Designing a minibinder for a bacterial branching enzyme

The target is a bacterial 1,4-alpha-glucan branching enzyme, possibly just one domain of it.

Target sequence: MASATRKVTTDHDEIRRWAEARGAKPAHALGTGGEGDVGVIRLDFPGYSGEGKLEEISWDDFFEKFDDSELALIYQETTAEGEPSNFNKLVSRHNPKIEEELGKEEAA

Starting 67-residue binder: MKMKEFLALSESEQLAYLKQRHKEKAPGNLRFKRALKRVEKMDPDSSDYQFALQVIFYLYVILPENQ

Folding the sequences together gives this model.
Amino acid sequence: MASATRKVTTDHDEIRRWAEARGAKPAHALGTGGEGDVGVIRLDFPGYSGEGKLEEISWDDFFEKFDDSELALIYQETTAEGEPSNFNKLVSRHNPKIEEELGKEEAA
Amino acid sequence: MKMKEFLALSESEQLAYLKQRHKEKAPGNLRFKRALKRVEKMDPDSSDYQFALQVIFYLYVILPENQ
Repeated sequence: MASATRKVTTDHDEIRRWAEARGAKPAHALGTGGEGDVGVIRLDFPGYSGEGKLEEISWDDFFEKFDDSELALIYQETTAEGEPSNFNKLVSRHNPKIEEELGKEEAA
Repeated sequence: MKMKEFLALSESEQLAYLKQRHKEKAPGNLRFKRALKRVEKMDPDSSDYQFALQVIFYLYVILPENQ
């Protein structure tokens, strides 16, 4: 039985591969950002119908903002039922729980 | 407060900060109040919850401070 284990990463290739395998595109929230700043970013999955509109951006712009904001991606590969999961969160690398998890990844 | 500092808070601390900011700095801002009510109804363990907190902070704290 597959576990609903959450992973955390800051690696751009890992994030891009995970997202693209699920059809996700890099995006930002419309109404945020300006010249030289994409504002608030997220991954945009097929079938997204949440509040607020998203606009696709390049992976380069996404990762530039990701690194500049010192974010990490929390994500799951599979649900507890073993199906592919779209669960993810963009959180600070400096959150104590995230720092702890990132340290475990380095040691592993 | 800057975005980077906000992001370093836990999500529960982020929500608490936004509620206090609305109360102290913008009690008459109905869009801010409605956004807070909406995020409070979301599943805290959802991707949309984290995103909504960040958008609210941008729109109602960052943008006003830049004016």

The target's site includes strand residues Val40, Arg42, Leu71 and Asn88 to Ser92, helix residues Asp68 and Ser69, and loops bearing Gly31 to Gly33, Asp37, Glu51, His94 and Asn95. All structures and binding outcomes here are computational predictions, not measured results. Each variant mutates the binder and is compared with the baseline, the best design so far.

1. What do p.Met3Phe and p.Gln50Asn do to the starting design? Result: The calculation favors them, and both enter the baseline. In helix 4, the shorter Asn50 still hydrogen-bonds to the target's Leu90 backbone and rests against Lys89, but stops packing against Leu90. Phe3, in helix 1, is peripheral, as methionine was. Binder Tyr58 gains contacts with target Asp37 and Gly39, and binder Lys4 with Ser69, so the pair may improve the overall seating.

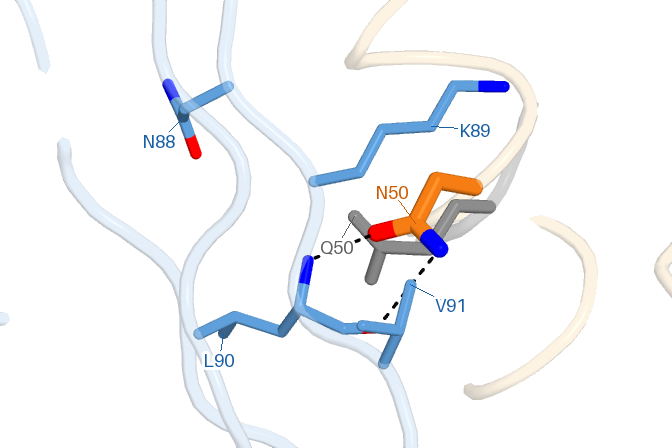
Position 50 (p.Gln50Asn) beside target Asn88 to Val91, with the old side chain gray, the new one orange and target residues blue. Only one of the repeated predictions is pictured each time, with dashes for its possible hydrogen bonds; the discussion ignores those that don't recur across predictions.

2. How do p.Asp45Trp and p.Gln54Ile fare? Result: They are disfavored and dropped. Loop residue Asp45 forms a salt bridge with target Arg6, whereas tryptophan only grazes Phe87 and Lys89. In helix 4, Ile54 leans on target Val40 but cannot make glutamine's hydrogen bond to the Leu90 backbone. The added hydrophobic contact apparently does not repay the polar losses.

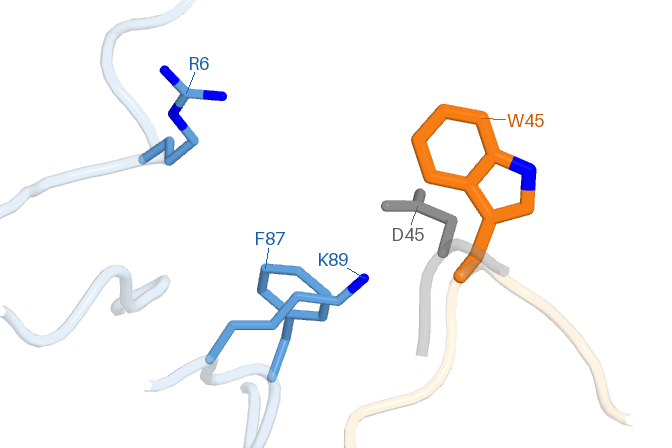
The mutation p.Asp45Trp with target Arg6, Phe87 and Lys89.

3. What follows from p.Arg38Glu and p.Asp48Ser? Result: The calculation is about indifferent, and the baseline stays. Binder Arg38, in helix 3, loses its salt bridge to target Glu51, and Asp48, in helix 4, loses its bridge to target Arg42. Neither pairing seems essential here, perhaps because water competes for surface charges.

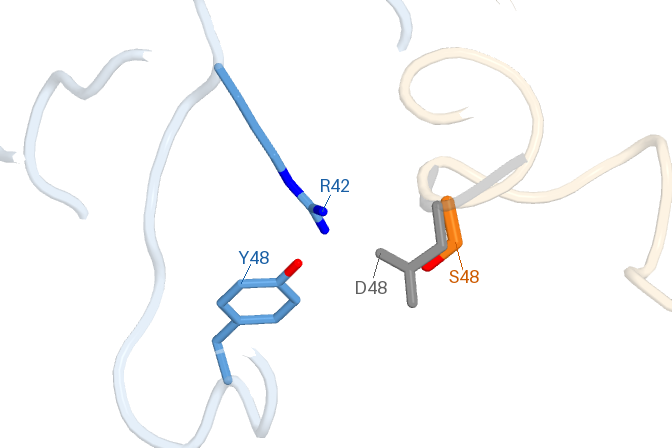
The mutation p.Asp48Ser near target Arg42 and Tyr48.

4. What about p.Ala8Val with p.Phe51His? Result: This variant is favored and becomes the baseline. In helix 1, alanine hardly reaches the target, but Val8 packs against its His94 and makes a backbone hydrogen bond to Asn95. In helix 4, His51 keeps phenylalanine's contact with target Arg42 while giving up Ala29, Val40 and Leu54. Binder Tyr58 also loses its bond to Asp37. Val8's new contacts may outweigh these losses, or a polar ring may suit Arg42.

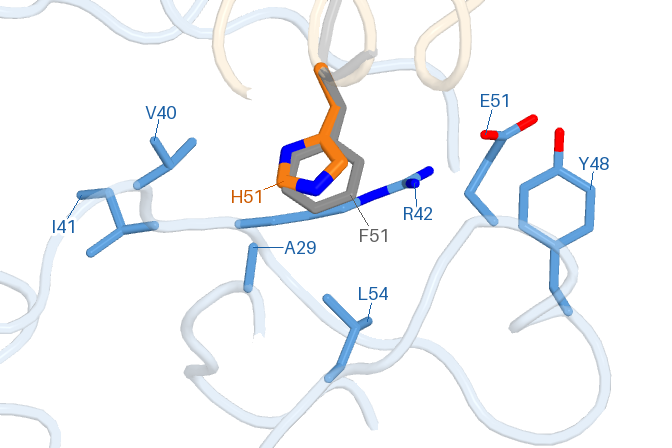
The mutation p.Phe51His among target Ala29, Val40, Arg42 and Leu54.

5. How does the binder respond to p.Leu7Phe and p.Tyr58Asn? Result: The calculation strongly disfavors the pair, which is discarded. Phe7, in helix 1, keeps leucine's contact with target Leu71 and adds Ser92, but neighboring Val8 comes away from His94. In helix 4, Asn58 still meets target Thr32 and Val40, yet loses tyrosine's packing on Gly39 and its hydrogen bond to the Gly33 backbone. Asparagine is probably too short to span this loop.

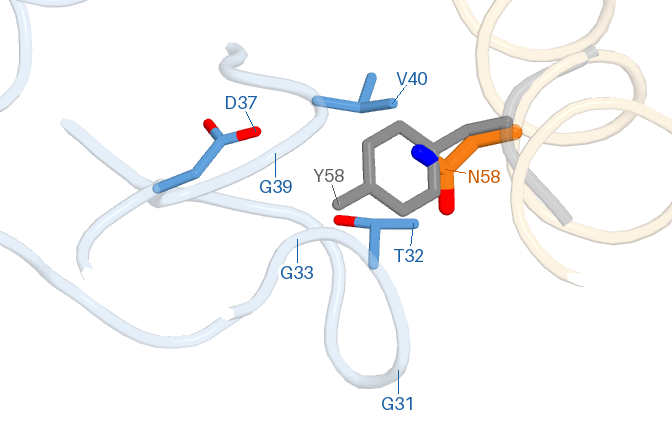
The mutation p.Tyr58Asn with target Thr32, Gly33, Gly39 and Val40.

6. What happens with p.Glu11Asp and p.Asp48Pro? Result: They are heavily disfavored and not kept. Glu11, in helix 2, both lies along target Lys89 and pairs with its charge; the shorter aspartate keeps only the salt bridge. Pro48 gives up the bridge to target Arg42. Since serine does so in variant 3 without evident harm, helix distortion by proline or the lost Lys89 packing is a likelier cause.

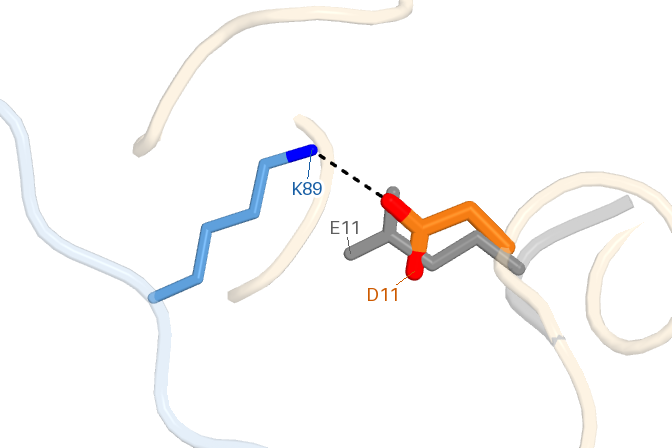
The mutation p.Glu11Asp beside target Lys89.

7. Where do p.Leu9Met and p.Glu11Lys lead? Result: The calculation strongly disfavors them and finds no reliable binding arrangement, so the baseline stands. Loop residue Leu9 only brushes target Asn95. Lysine at binder position 11 would put a positive charge where glutamate pairs with target Lys89, making repulsion a plausible explanation.

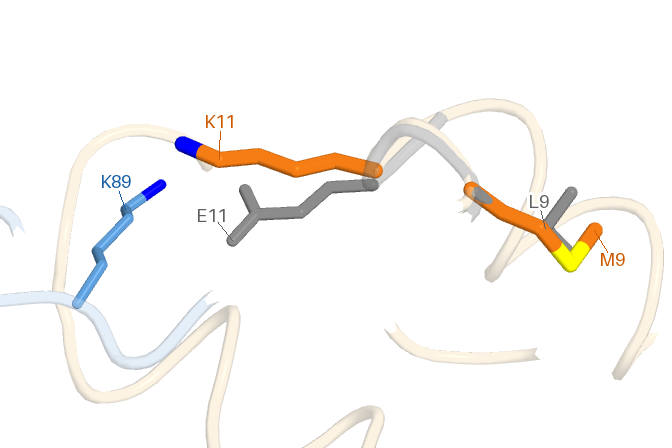
The mutations p.Glu11Lys and p.Leu9Met near target Lys89, overlaid on the baseline's pose.

8. What is the effect of p.Glu11Asp with p.Tyr58Phe? Result: This variant is markedly disfavored and set aside. Asp11 again keeps the salt bridge to target Lys89 without the packing. Phe58 preserves the ring's contacts with target Thr32, Gly39 and Val40, but has no hydroxyl to bond to the Gly33 backbone. Either loss could be responsible.

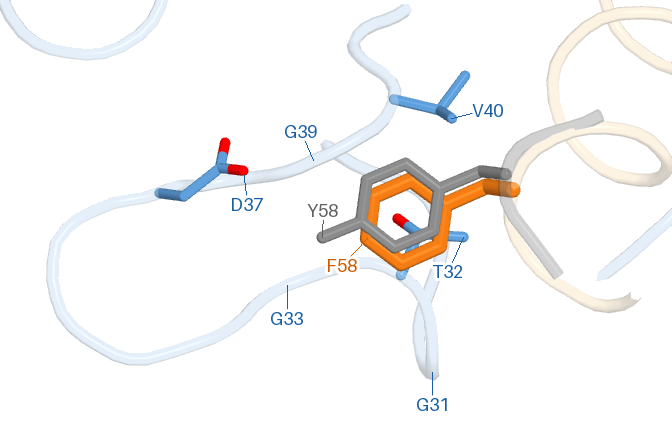
The mutation p.Tyr58Phe with target Thr32, Gly33, Gly39 and Val40.

9. How do p.Lys4Val and p.Glu11Asp compare with the baseline? Result: They are disfavored by a wide margin and dropped. In helix 1, Val4 still touches target Ser69 but lacks the amino group with which lysine bonds to the Asp68 backbone. Asp11 again fails to pack against target Lys89. As in variants 6 and 8, binder Asp45 picks up a salt bridge to Lys89, which does not rescue the design.

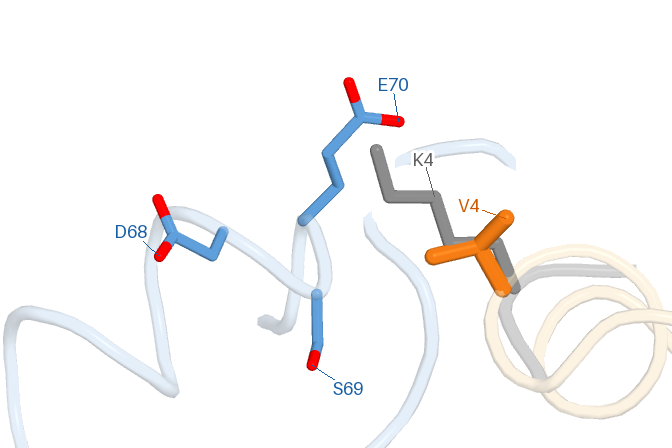
The mutation p.Lys4Val beside target Asp68, Ser69 and Glu70.

10. What comes of p.Asp45Glu and p.Leu59Phe? Result: The calculation disfavors them, and neither is retained. Glu45 preserves the salt bridge to target Arg6. In helix 4, Phe59 packs against target Gly31 and Thr32, which leucine only skims, but binder Tyr58 loses contact with Gly39. The larger ring may shift its neighbor.

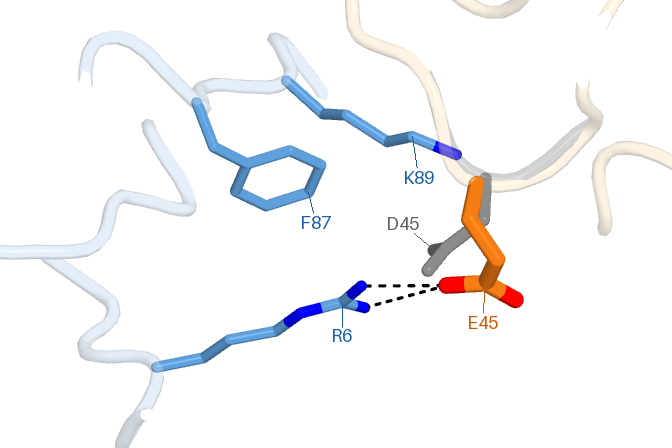
The mutation p.Asp45Glu with target Arg6, Phe87 and Lys89.

11. How do p.Val8Gly and p.Gln54Lys turn out? Result: The pair is strongly disfavored and discarded, with no dependable complex predicted. Glycine removes the side chain that meets target His94 and may loosen helix 1. Lysine replaces the neutral amide that bonds to the target's Leu90 backbone, bringing a charge that may be hard to accommodate near Val40 and Leu90.

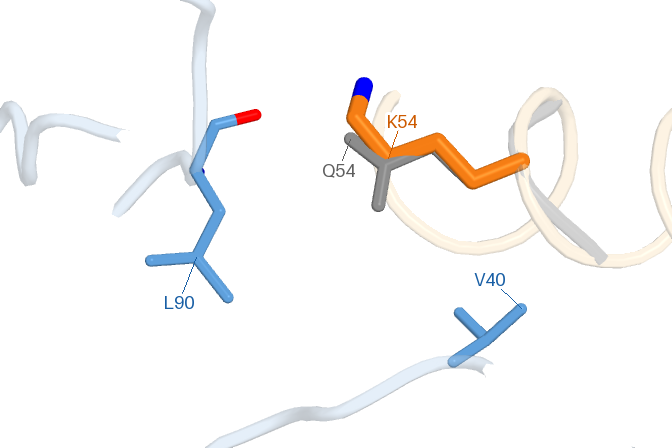
The mutation p.Gln54Lys near target Val40 and Leu90, overlaid on the baseline's pose.

12. What do p.Phe3Gln and p.Leu63Ile bring? Result: The calculation favors this variant, making it the baseline. Gln3 stays at the margin, near target Val40, Lys65 and Ser69, and Ile63, in helix 4, grazes target Gly31 just as leucine does. Binder Tyr58 regains its hydrogen bond to target Asp37. That may help, but the mutated residues' own contacts do not explain the gain.

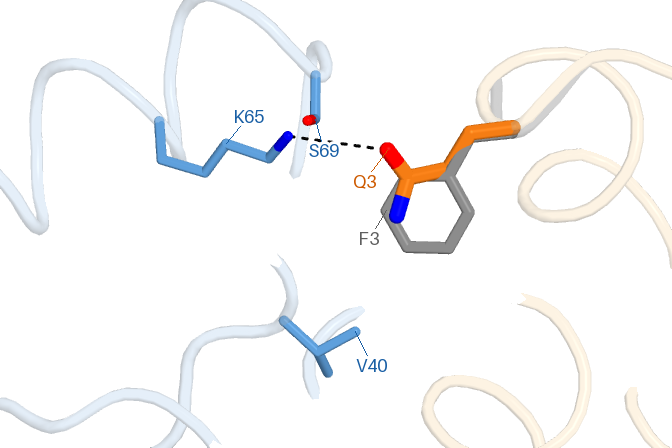
The mutation p.Phe3Gln near target Val40, Lys65 and Ser69.

13. What happens with p.Tyr58Glu and p.Leu59Val? Result: They are sharply disfavored and not kept. Glu58 still touches target Thr32 and Val40, but loses the Gly39 packing and the hydrogen bonds to Gly33 and Asp37. It also places a negative charge near Asp37. Val59 remains as marginal as leucine, so position 58 is the likelier cause.

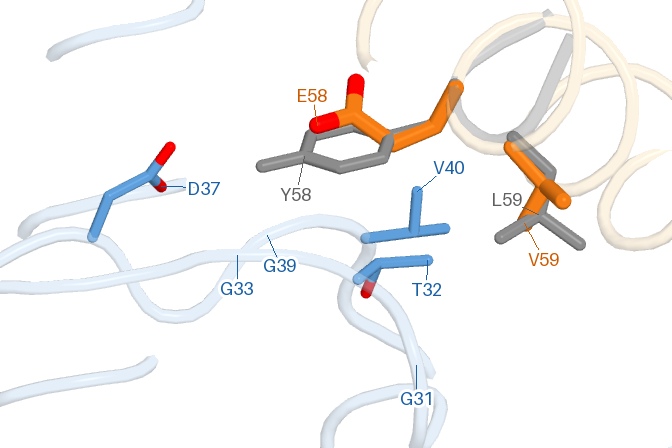
The mutations p.Tyr58Glu and p.Leu59Val with target Thr32, Gly33, Asp37 and Val40.

14. How does the design take p.Leu7Val and p.Pro44Asp? Result: The calculation has no clear preference, so the baseline is unchanged. Val7 keeps the contact with target Leu71 and adds Ser92. Loop position 44 bonds to target Lys89 through the backbone, which may explain why aspartate can stand in for proline. Elsewhere, binder Lys4 loses its bond to target Asp68, while Gln3 gains one to Gly39 and Val8 packs against Ser92.

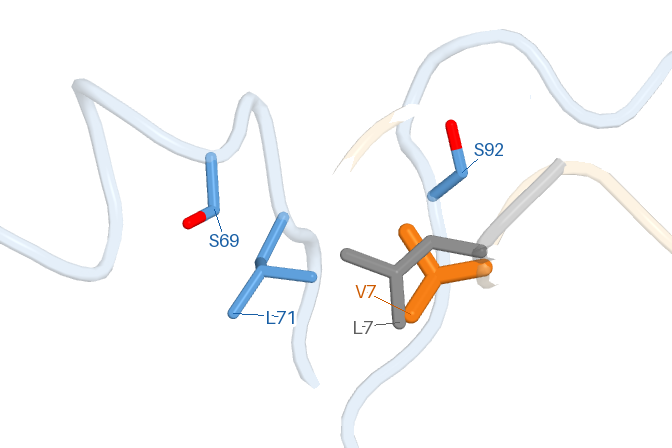
The mutation p.Leu7Val with target Ser69, Leu71 and Ser92.

15. What about p.Ser46Leu with p.Gln54Arg? Result: The calculation heavily disfavors the variant and cannot place it with confidence, so it is dropped. Loop residue Ser46 has only glancing contact with target Phe87 and Lys89. Arginine, like lysine in variant 11, is long and charged, and may fit poorly where Gln54 bonds to the target's Leu90 backbone.

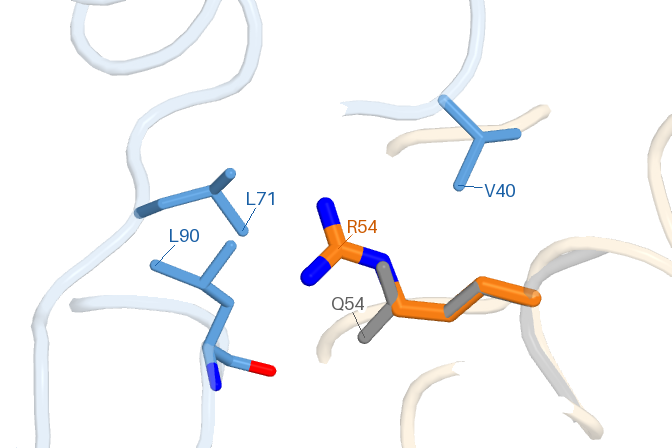
The mutation p.Gln54Arg near target Val40, Leu71 and Leu90, overlaid on the baseline's pose.

16. What follows from p.Arg38Ala and p.Ile63Phe? Result: They are disfavored, and the baseline holds. Ala38 loses the salt bridge to target Glu51, and Phe63 loses isoleucine's light touch on Gly31, although binder Asp48 gains a hydrogen bond to target Tyr48. Variant 3 gives up the same bridge with no clear penalty, so these contacts leave the decline unexplained.

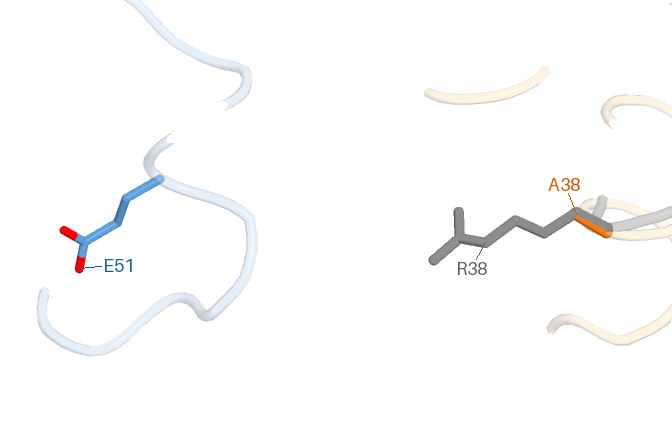
The mutation p.Arg38Ala beside target Glu51.

17. How do p.Asp45Lys and p.Asn50Gln fare? Result: The calculation strongly disfavors them, and both are discarded. Restoring Gln50 keeps the hydrogen bond to the target's Leu90 backbone and recovers packing against that residue. Position 45 only brushes target Phe87 and Lys89 in both this baseline and the variant. A positive charge near Lys89 may be unwelcome, but the contacts show no clear cause.

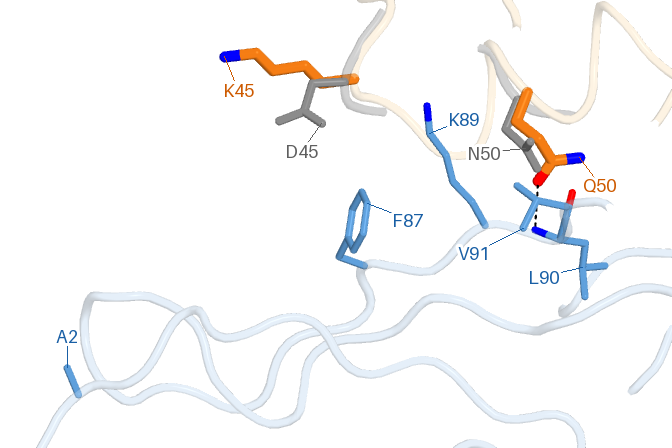
The mutations p.Asn50Gln and p.Asp45Lys with target Phe87, Lys89, Leu90 and Val91.

18. What is the effect of p.Glu11Asp with p.Asn50Ser? Result: The pair is disfavored by a large margin and dropped. Ser50 still meets target Lys89 but loses the bond to the Leu90 backbone, probably for lack of reach. Asp11 once more keeps its salt bridge without packing against Lys89. Its poor showing with every partner suggests that length matters at position 11, though it is never tested alone.

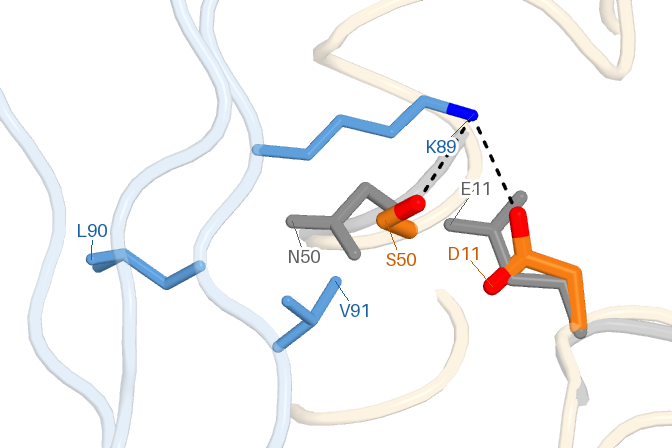
The mutations p.Asn50Ser and p.Glu11Asp with target Lys89, Leu90 and Val91.

19. Where do p.Lys4Leu and p.Ser10Arg lead? Result: They are strongly disfavored and not kept, and no trustworthy bound structure emerges. Leucine cannot make Lys4's hydrogen bond to the target's Asp68 backbone, while arginine adds bulk and charge at a loop position that only skims target Asn95. Variant 14 loses that bond with little effect, so removing a positive charge near target Asp68 and Glu70, or adding Arg10, may matter more.

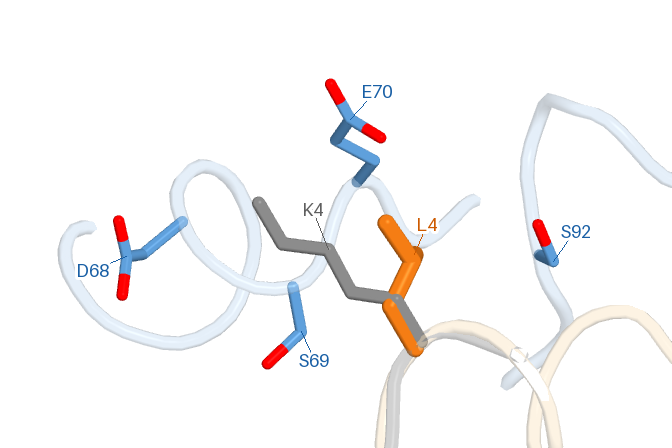
The mutation p.Lys4Leu near target Asp68, Ser69, Glu70 and Ser92, overlaid on the baseline's pose.

The best design overall is variant 12, which carries p.Met3Gln, p.Ala8Val, p.Gln50Asn, p.Phe51His and p.Leu63Ile relative to the start. The calculation strongly favors it over the starting binder and predicts its interface with confidence.

Final sequence: MKQKEFLVLSESEQLAYLKQRHKEKAPGNLRFKRALKRVEKMDPDSSDYNHALQVIFYLYVIIPENQ

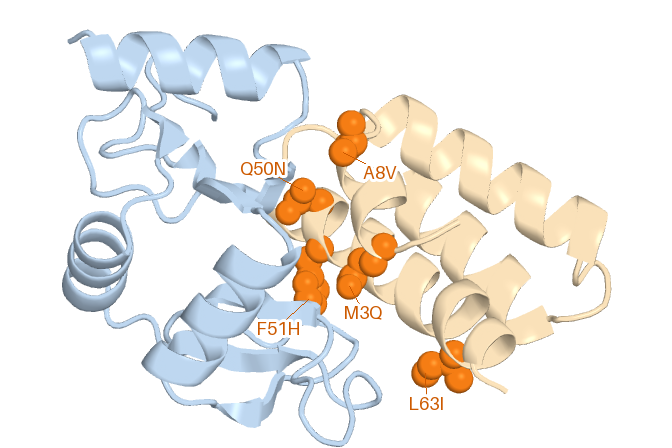
The whole final complex, with the target pale blue, the binder pale orange and side chains that differ from the start as orange spheres.

What does this target want from a binder? Because mutations come in pairs, each preference is an inference. Along the target's Asn88 to Leu90 strand, the predictions favor glutamate at binder position 11, long enough to pack against Lys89 as well as pair with it. They also favor neutral amides, Asn50 and Gln54, bonding to the Leu90 backbone. Binder Ser47 and the backbone at position 44 add further hydrogen bonds to this strand.

At binder position 58, the predictions favor tyrosine, whose ring covers target Thr32, Gly39 and Val40 while its hydroxyl reaches Gly33 and Asp37. Binder Val55 also rests on Val40, and His51 on Arg42. In helix 1, they favor lysine at position 4 near target Asp68, leucine or valine at 7 against Leu71, and valine at 8 against His94. The salt bridges from binder positions 38 and 48 appear more negotiable.

The predictions weigh against shortening or reversing the charge of binder Glu11, putting a positive or hydrophobic side chain at 54, and replacing Lys4, Asp45 or Tyr58. Glycine at 8 and proline at 48 also belong to strongly disfavored variants. Extra hydrophobic contact alone does not reliably improve predicted binding; side chains with the reach and polarity to meet the target's backbone and charges appear to suit this site better.